# Fitting a minibinder to a SnoaL-like domain

The surface this binder covers on its target, a SnoaL-like domain-containing protein, combines aspartate-rich loops with strands and helices that carry aromatic and other nonpolar side chains. The binder is a 93-residue miniprotein with three helices and a tail loop.

Target sequence: MNKNMHMVNTDPVAADAALAVWLEMWNTDNEIARRICSDDFRIHFLISDADGSNPGDDVLGAESFARFLDRYREQHPDVVFTEFTRAVDGAHGRILWNMQDGDVSAGGIDVFDFTVDGLIREVWSVNGTRAHVT

Starting binder: PTEEEKARDLAELMKIAEEIFAEHKANLAKVKARLGKEEGKPVRKKLYDELMERLMKKVNAFAERHGLSEKEVKQLVKRIFLEFFGNYFFFPR

Here is the predicted structure of the unmutated complex.
């Protein structure tokens, strides 16, 4: 019998609703993390910081992630993320996002795994050095 | 200084920054190849401090010559890190 719950019957409406507020969470309201992220939430940033550390490795669960977002916003108060496109497909999803910080822009991709109930359980995040364009 | 002088000085700064970051990335790769994650941590911190010292010396000289505010300096540093390292200003540090 199938034992892989994140592969089966993810609620696509709930999953899409979570993605719809993902960037708002990053921009303005880390309380959203407590609502849309699972208790076992993990996030993986696939590029190291300039000091060789791996941001996000110590994040476990929505509460920990909300504190991470507070620290991020303190250090980057002017950064704004906007959605380029998003999609949900089964227990998985992705967002192509753009970032603006004054004159600086870049784009990135976040890939998501969901719980059965449509909570975000795991994220892989990759940034590029240019914004997505139409 | 004129806008043409600023553009030339900025182009030179970006060239110097590219070289500084290329050396830094090479040094990080050597540490990763030779040391475990915990063993290499103090070496990587030292490399980062050396990177910042070298970079900020050049950035601050440009900023003084062209009258950049502290906010403009921060923005320039973020641009340099994005261009030549790809990730500095997206993560808390």
């Amino acid at each position: 019998m199938n034992k892989n719950m994140h592969m089966v019957n993810t609620d696509p409406v709930a999953a899409d609703a979570a993605l719809a507020v993902w960037l708002e969470m990053w921009n303005t309201d880390n309380e959203i993390a407590r609502r849309i992220c699972s208790d076992d939430f993990r996030i993986h940033f696939l590029i190291s910081d300039a000091d060789g550390s791996n941001p996000g490795d110590d994040v476990l669960g929505a509460e920990s992630f909300a504190r991470f977002l507070d620290r991020y916003r303190e250090q980057h108060p002017d950064v704004v993320f906007t959605e380029f496109t998003r999609a949900v497909d089964g227990a998985h999803g992705r967002i192509l996002w753009n970032m603006q910080d004054g004159d600086v822009s870049a784009g990135g991709i976040d890939v998501f795994d969901f719980t059965v109930d449509g909570l975000i359980r795991e994220v892989w995040s990759v940034n590029g050095t240019r914004a997505h364009v139409t | 200084p004129t806008e043409e002088e600023k553009a030339r000085d900025l182009a030179e700064l970006m060239k110097i920054a590219e070289e500084i970051f290329a050396e830094h990335k090479a040094n990080l790769a050597k540490v990763k190849a030779r040391l475990g994650k915990e063993e290499g941590k103090p070496v990587r911190k030292k490399l980062y401090d050396e990177l910042m010292e070298r970079l900020m010396k050049k950035v601050n000289a440009f900023a003084e010559r062209h009258g950049l505010s502290e906010k403009e300096v921060k923005q320039l540093v973020k641009r340099i890190f994005l261009e030549f390292f790809g990730n500095y200003f997206f993560f808390p540090r």

All structures and binding changes here come from a computational model of the interface, not from measurements. Each candidate mutates the parent, the best design so far.

## K to R at position 37

Adding this mutation should leave binding about the same. The binder's lysine, on helix 2, grazes target D57, while arginine grazes target N54. The charge stays and the contact remains marginal, which may explain the tie. The parent is kept.

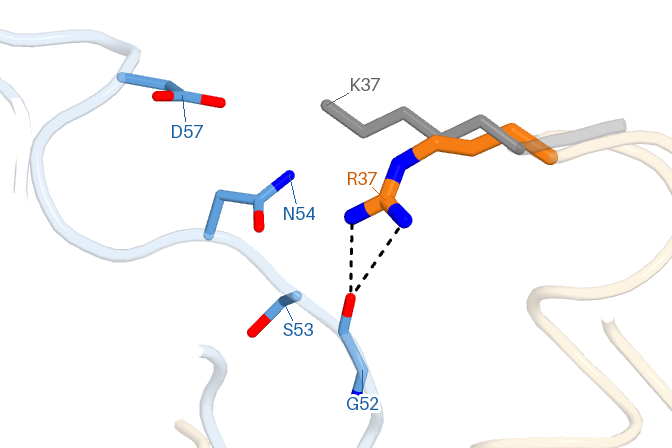
K to R at position 37, with the old side chain gray, the new one orange, and target residues including N54 and D57 blue. In every panel, a dashed line is a polar contact in that particular model; some don't hold up in repeat predictions, and the text doesn't count them.

## Q to M at position 75, F to V at position 90

Predicted binding seems level with the parent, which stays. On helix 3, methionine trades a hydrogen bond to the target's D101 backbone for packing against its D101 and V104. In the tail, valine rests on target D49, where phenylalanine only brushes target Y72, H76 and N127.

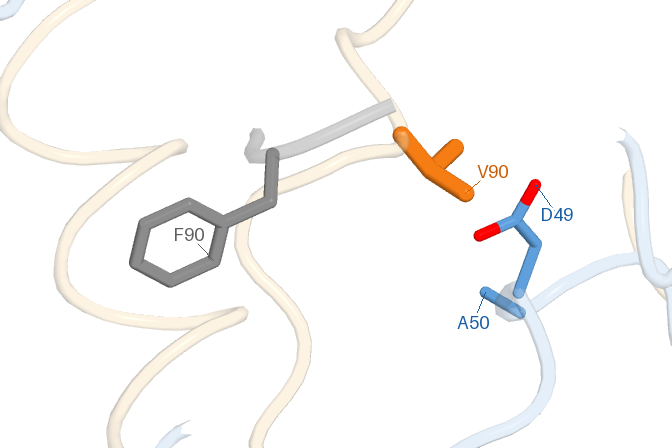
F to V at position 90 beside target D49 and A50, with the old binder overlaid on the new pose.

## K to N at position 71, Q to H at position 75

The pair is predicted to be neutral and is not kept. Binder position 71 loses a faint contact with target D78. Histidine, like glutamine, hydrogen-bonds to target D101, so little seems to change chemically.

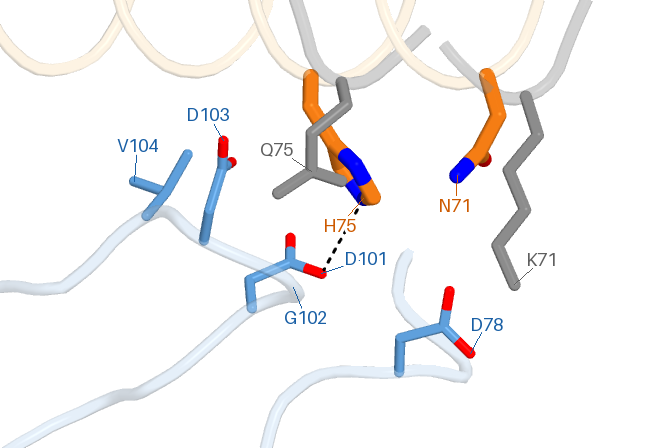
K to N at position 71 and Q to H at position 75, near target D78 and D101.

## Y to F at position 48

The model says this mutation leaves the interface intact. Both rings lie against target A50 and D51, suggesting that the hydroxyl on this helix 2 residue contributes little. Tyrosine stays.

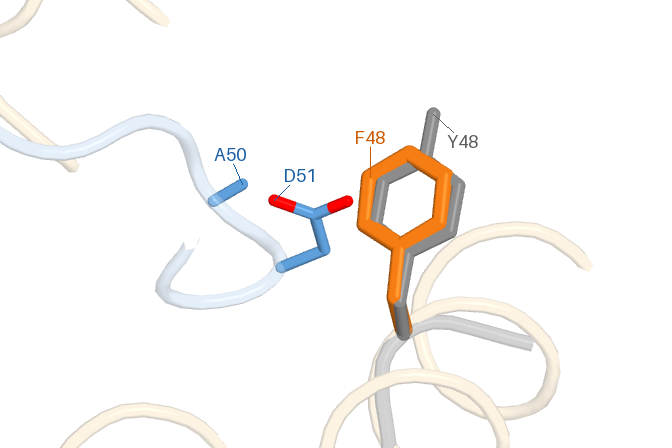
Y to F at position 48, with target A50 and D51.

## R to P at position 44, G to L at position 86

Adding these mutations should weaken binding, so both are dropped. In the parent, R44 skims target D51 and G52, and the G86 backbone hydrogen-bonds to target N127. The candidate cannot be placed reliably on the target. Proline may disrupt helix 2, or leucine may crowd the start of the tail.

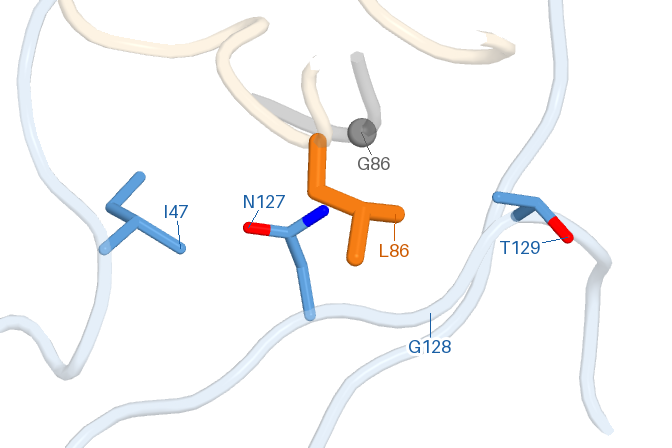
G to L at position 86, near target I47 and N127.

## L to F at position 82

Computed binding seems on a par with the parent, so leucine stays. It touches target A106 and T129 from helix 3, and phenylalanine also reaches target V104. The site apparently accepts extra bulk without rewarding it.

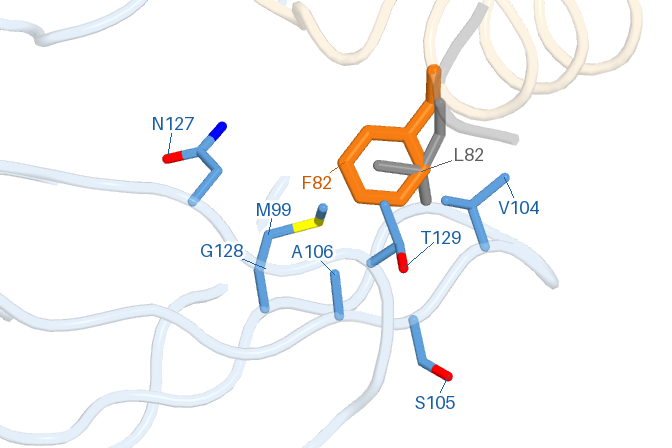
L to F at position 82, with target V104, A106 and T129.

## L to A at position 82, F to M at position 91

The change hurts predicted binding and is discarded. The parent sets L82 against target A106 and T129, and F91 against target P55. Lost nonpolar packing is a plausible cause, but the candidate's pose is uncertain and either mutation could be responsible.

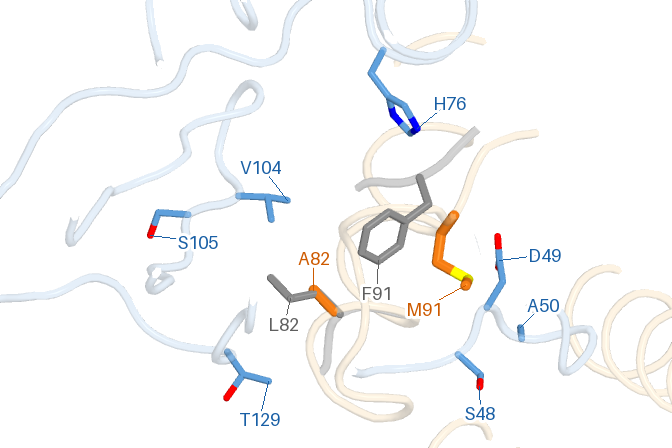
L to A at position 82 and F to M at position 91, overlaid on the parent's pose near target D49, V104 and T129.

## N to G at position 87, P to L at position 92

The model says this pair strengthens the interface. Glycine gives up a hydrogen bond to the target's S48 backbone and most contact with its I47. Leucine has no stable partner, whereas proline grazes target D49 and Q75.

The gains are nearby: binder F89 meets target F45, and binder F90 meets target F68. Adding glycine and removing proline both loosen a backbone, which may let those rings settle. This candidate becomes the parent.

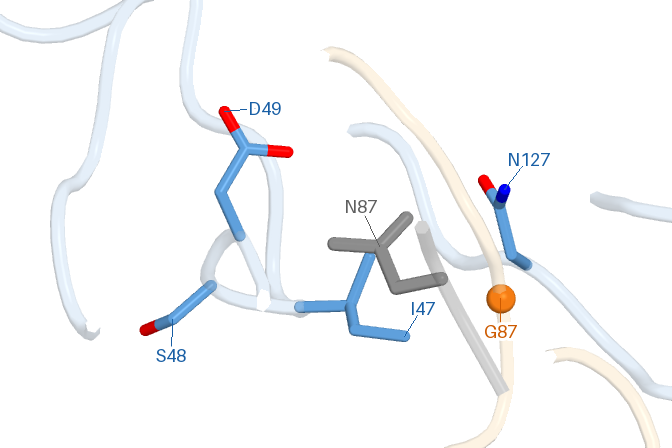
N to G at position 87, beside target I47 and S48.

## L to R at position 51, K to M at position 78

Adding these mutations should make binding far weaker, and neither is kept. In the parent, L51 lightly touches target A50, and K78 forms a salt bridge with target D101. Methionine cannot make that charge pair, and arginine may disturb helix 2 packing, though no dependable pose emerges to support either idea.

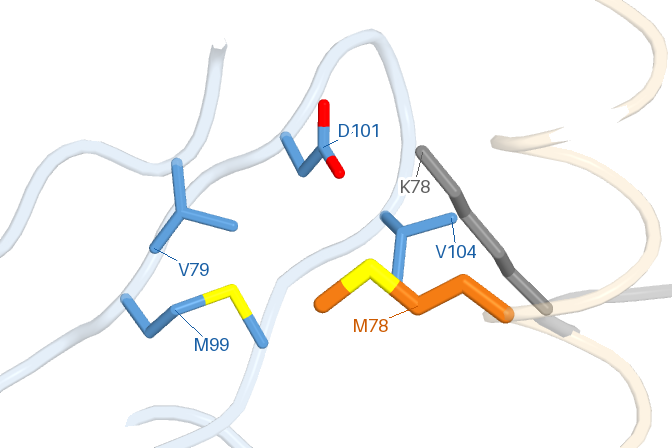
K to M at position 78, near target M99 and D101.

## K to E at position 37, Y to I at position 88

Predicted binding strength seems higher than the parent's, and both mutations carry forward. Binder position 37 loses the salt bridge it makes with target D57 in this parent. Tyrosine 88 lies against target H76, M99, D101 and V104, whereas isoleucine sits against target W97, M99 and N127, with backbone hydrogen bonds to target Y72 and N127.

A compact nonpolar side chain plausibly suits these strands, although neither mutation is tested alone. Binder K71 also gains a salt bridge with target D78.

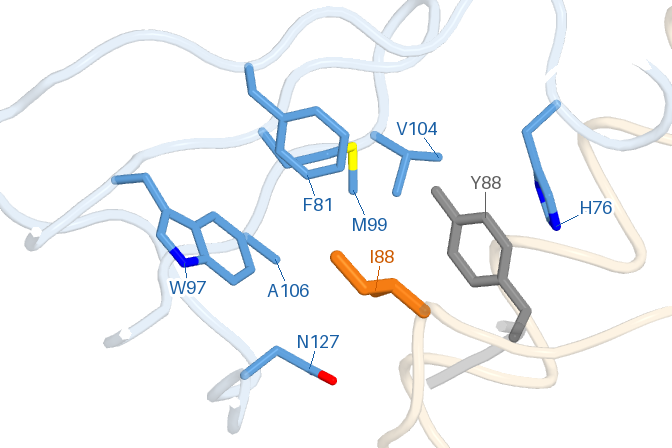
Y to I at position 88, with target W97, M99 and N127.

## F to M at positions 81 and 85

The double change is neutral for modelled binding, and the parent stands. On helix 3, position 81 nearly lets go of target A50, while position 85 keeps that partner but loses target D49. New packing elsewhere, including binder F90 against target D49, may compensate.

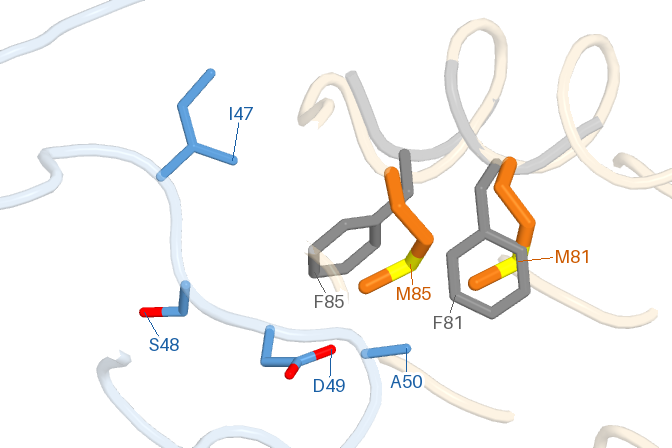
F to M at positions 81 and 85, beside target D49 and A50.

## F to M at position 85

The model says this mutation alone weakens the interface, so it is dropped. Methionine again keeps target A50 and loses target D49. The binder's K71 salt bridge and its I88 hydrogen bond to target N127 also disappear. The contacts do not clearly explain why the double methionine fares better.

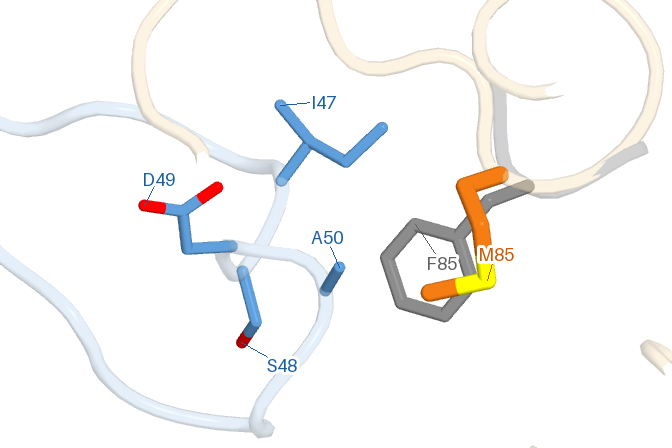
F to M at position 85, along target I47 to A50.

## G to A at position 40, I to R at position 88

Adding this pair should weaken binding greatly, and the parent stays. Binder position 40 makes no lasting target contact either way. Arginine keeps isoleucine's partner W97, reaches target W26, Y72 and F81, and forms polar bonds with target D110 and S125. Burying a charge among rings may cost more than those bonds return. Binder helix 3 also loses contacts with target H76, D78 and D101.

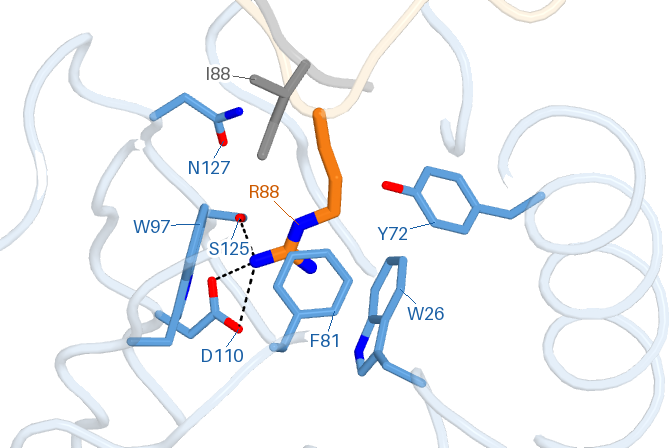
I to R at position 88, with target W26, W97 and D110.

## F to N at position 85

Computed binding seems stronger than for the parent, and asparagine carries forward. Phenylalanine rests on target D49 and A50. Asparagine keeps the A50 contact and hydrogen-bonds to the target's S48 backbone, while binder I88 gains packing against target F81. Neither phenylalanine nor methionine makes that bond, suggesting that this target loop favors a polar partner.

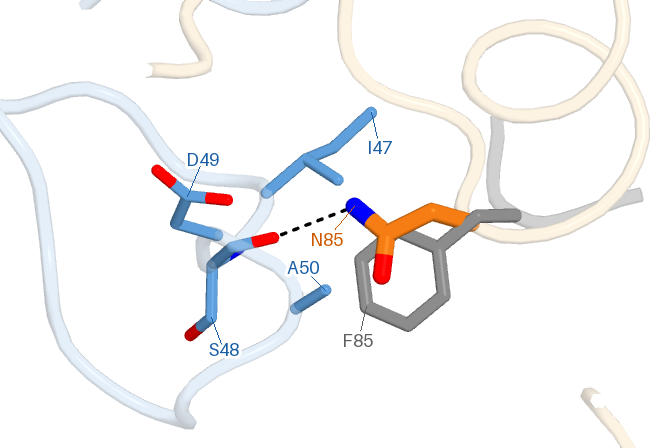
F to N at position 85, beside target S48 and A50.

## G to P at position 36, F to N at position 91

The change is expected to hurt binding and is not kept. Neither residue at binder position 36 holds a target contact. In this parent, F91 nestles against target F68, R71, Y72 and Q75, and its backbone bonds to target D49. Asparagine merely brushes D49, so lost ring packing is a likely contributor.

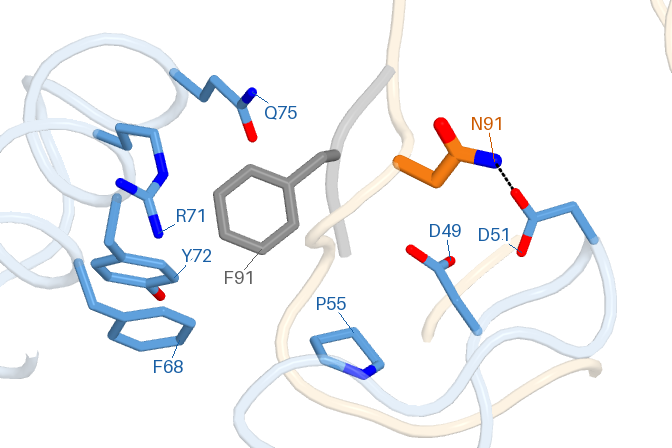
F to N at position 91, with target D49, F68, R71 and Y72.

## Y to H at position 48, L to M at position 51

The model says these mutations weaken the interface, and both are dropped. Histidine keeps tyrosine's contacts with target A50 and D51, and methionine, like leucine, hardly reaches target A50. Binder Q75 loses packing against target D101, but the local contacts do not explain the result.

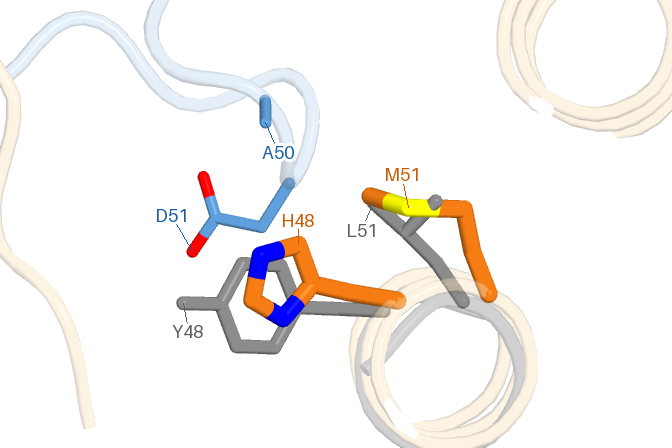
Y to H at position 48 and L to M at position 51, near target A50 and D51.

## What this target wants from a binder

The best design carries K to E at position 37, F to N at 85, N to G at 87, Y to I at 88 and P to L at 92. Its predicted binding is far better than the starting binder's, and the model is confident in its interface.

Final binder: PTEEEKARDLAELMKIAEEIFAEHKANLAKVKARLGEEEGKPVRKKLYDELMERLMKKVNAFAERHGLSEKEVKQLVKRIFLEFNGGIFFFLR

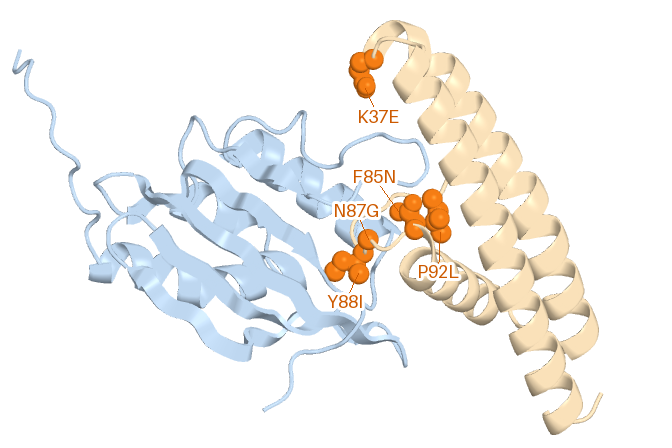
The final complex, with the target pale blue, the binder pale orange and the mutated side chains as orange spheres.

The predictions favor a nonpolar tail held by backbone hydrogen bonds. Compact I88 sits against target W97 and M99, aromatic F89 against target W26, F45 and Y72, and aromatic F91 against target F68 and R71. Glycines at binder positions 86 and 87 may give the tail room to fit.

On the binder's helices, they favor a small hydrogen-bonding side chain at 85, a sizeable nonpolar one at 82, tyrosine or phenylalanine at 48, and lysine at 78 facing target D101. Position 75 appears tolerant.

They disfavor methionine at 85 on its own. Arginine at 88, leucine at 86, alanine at 82, proline at 44, histidine at 48, and replacing the binder's L51, K78 or F91 also look risky, although each is tried only alongside another mutation.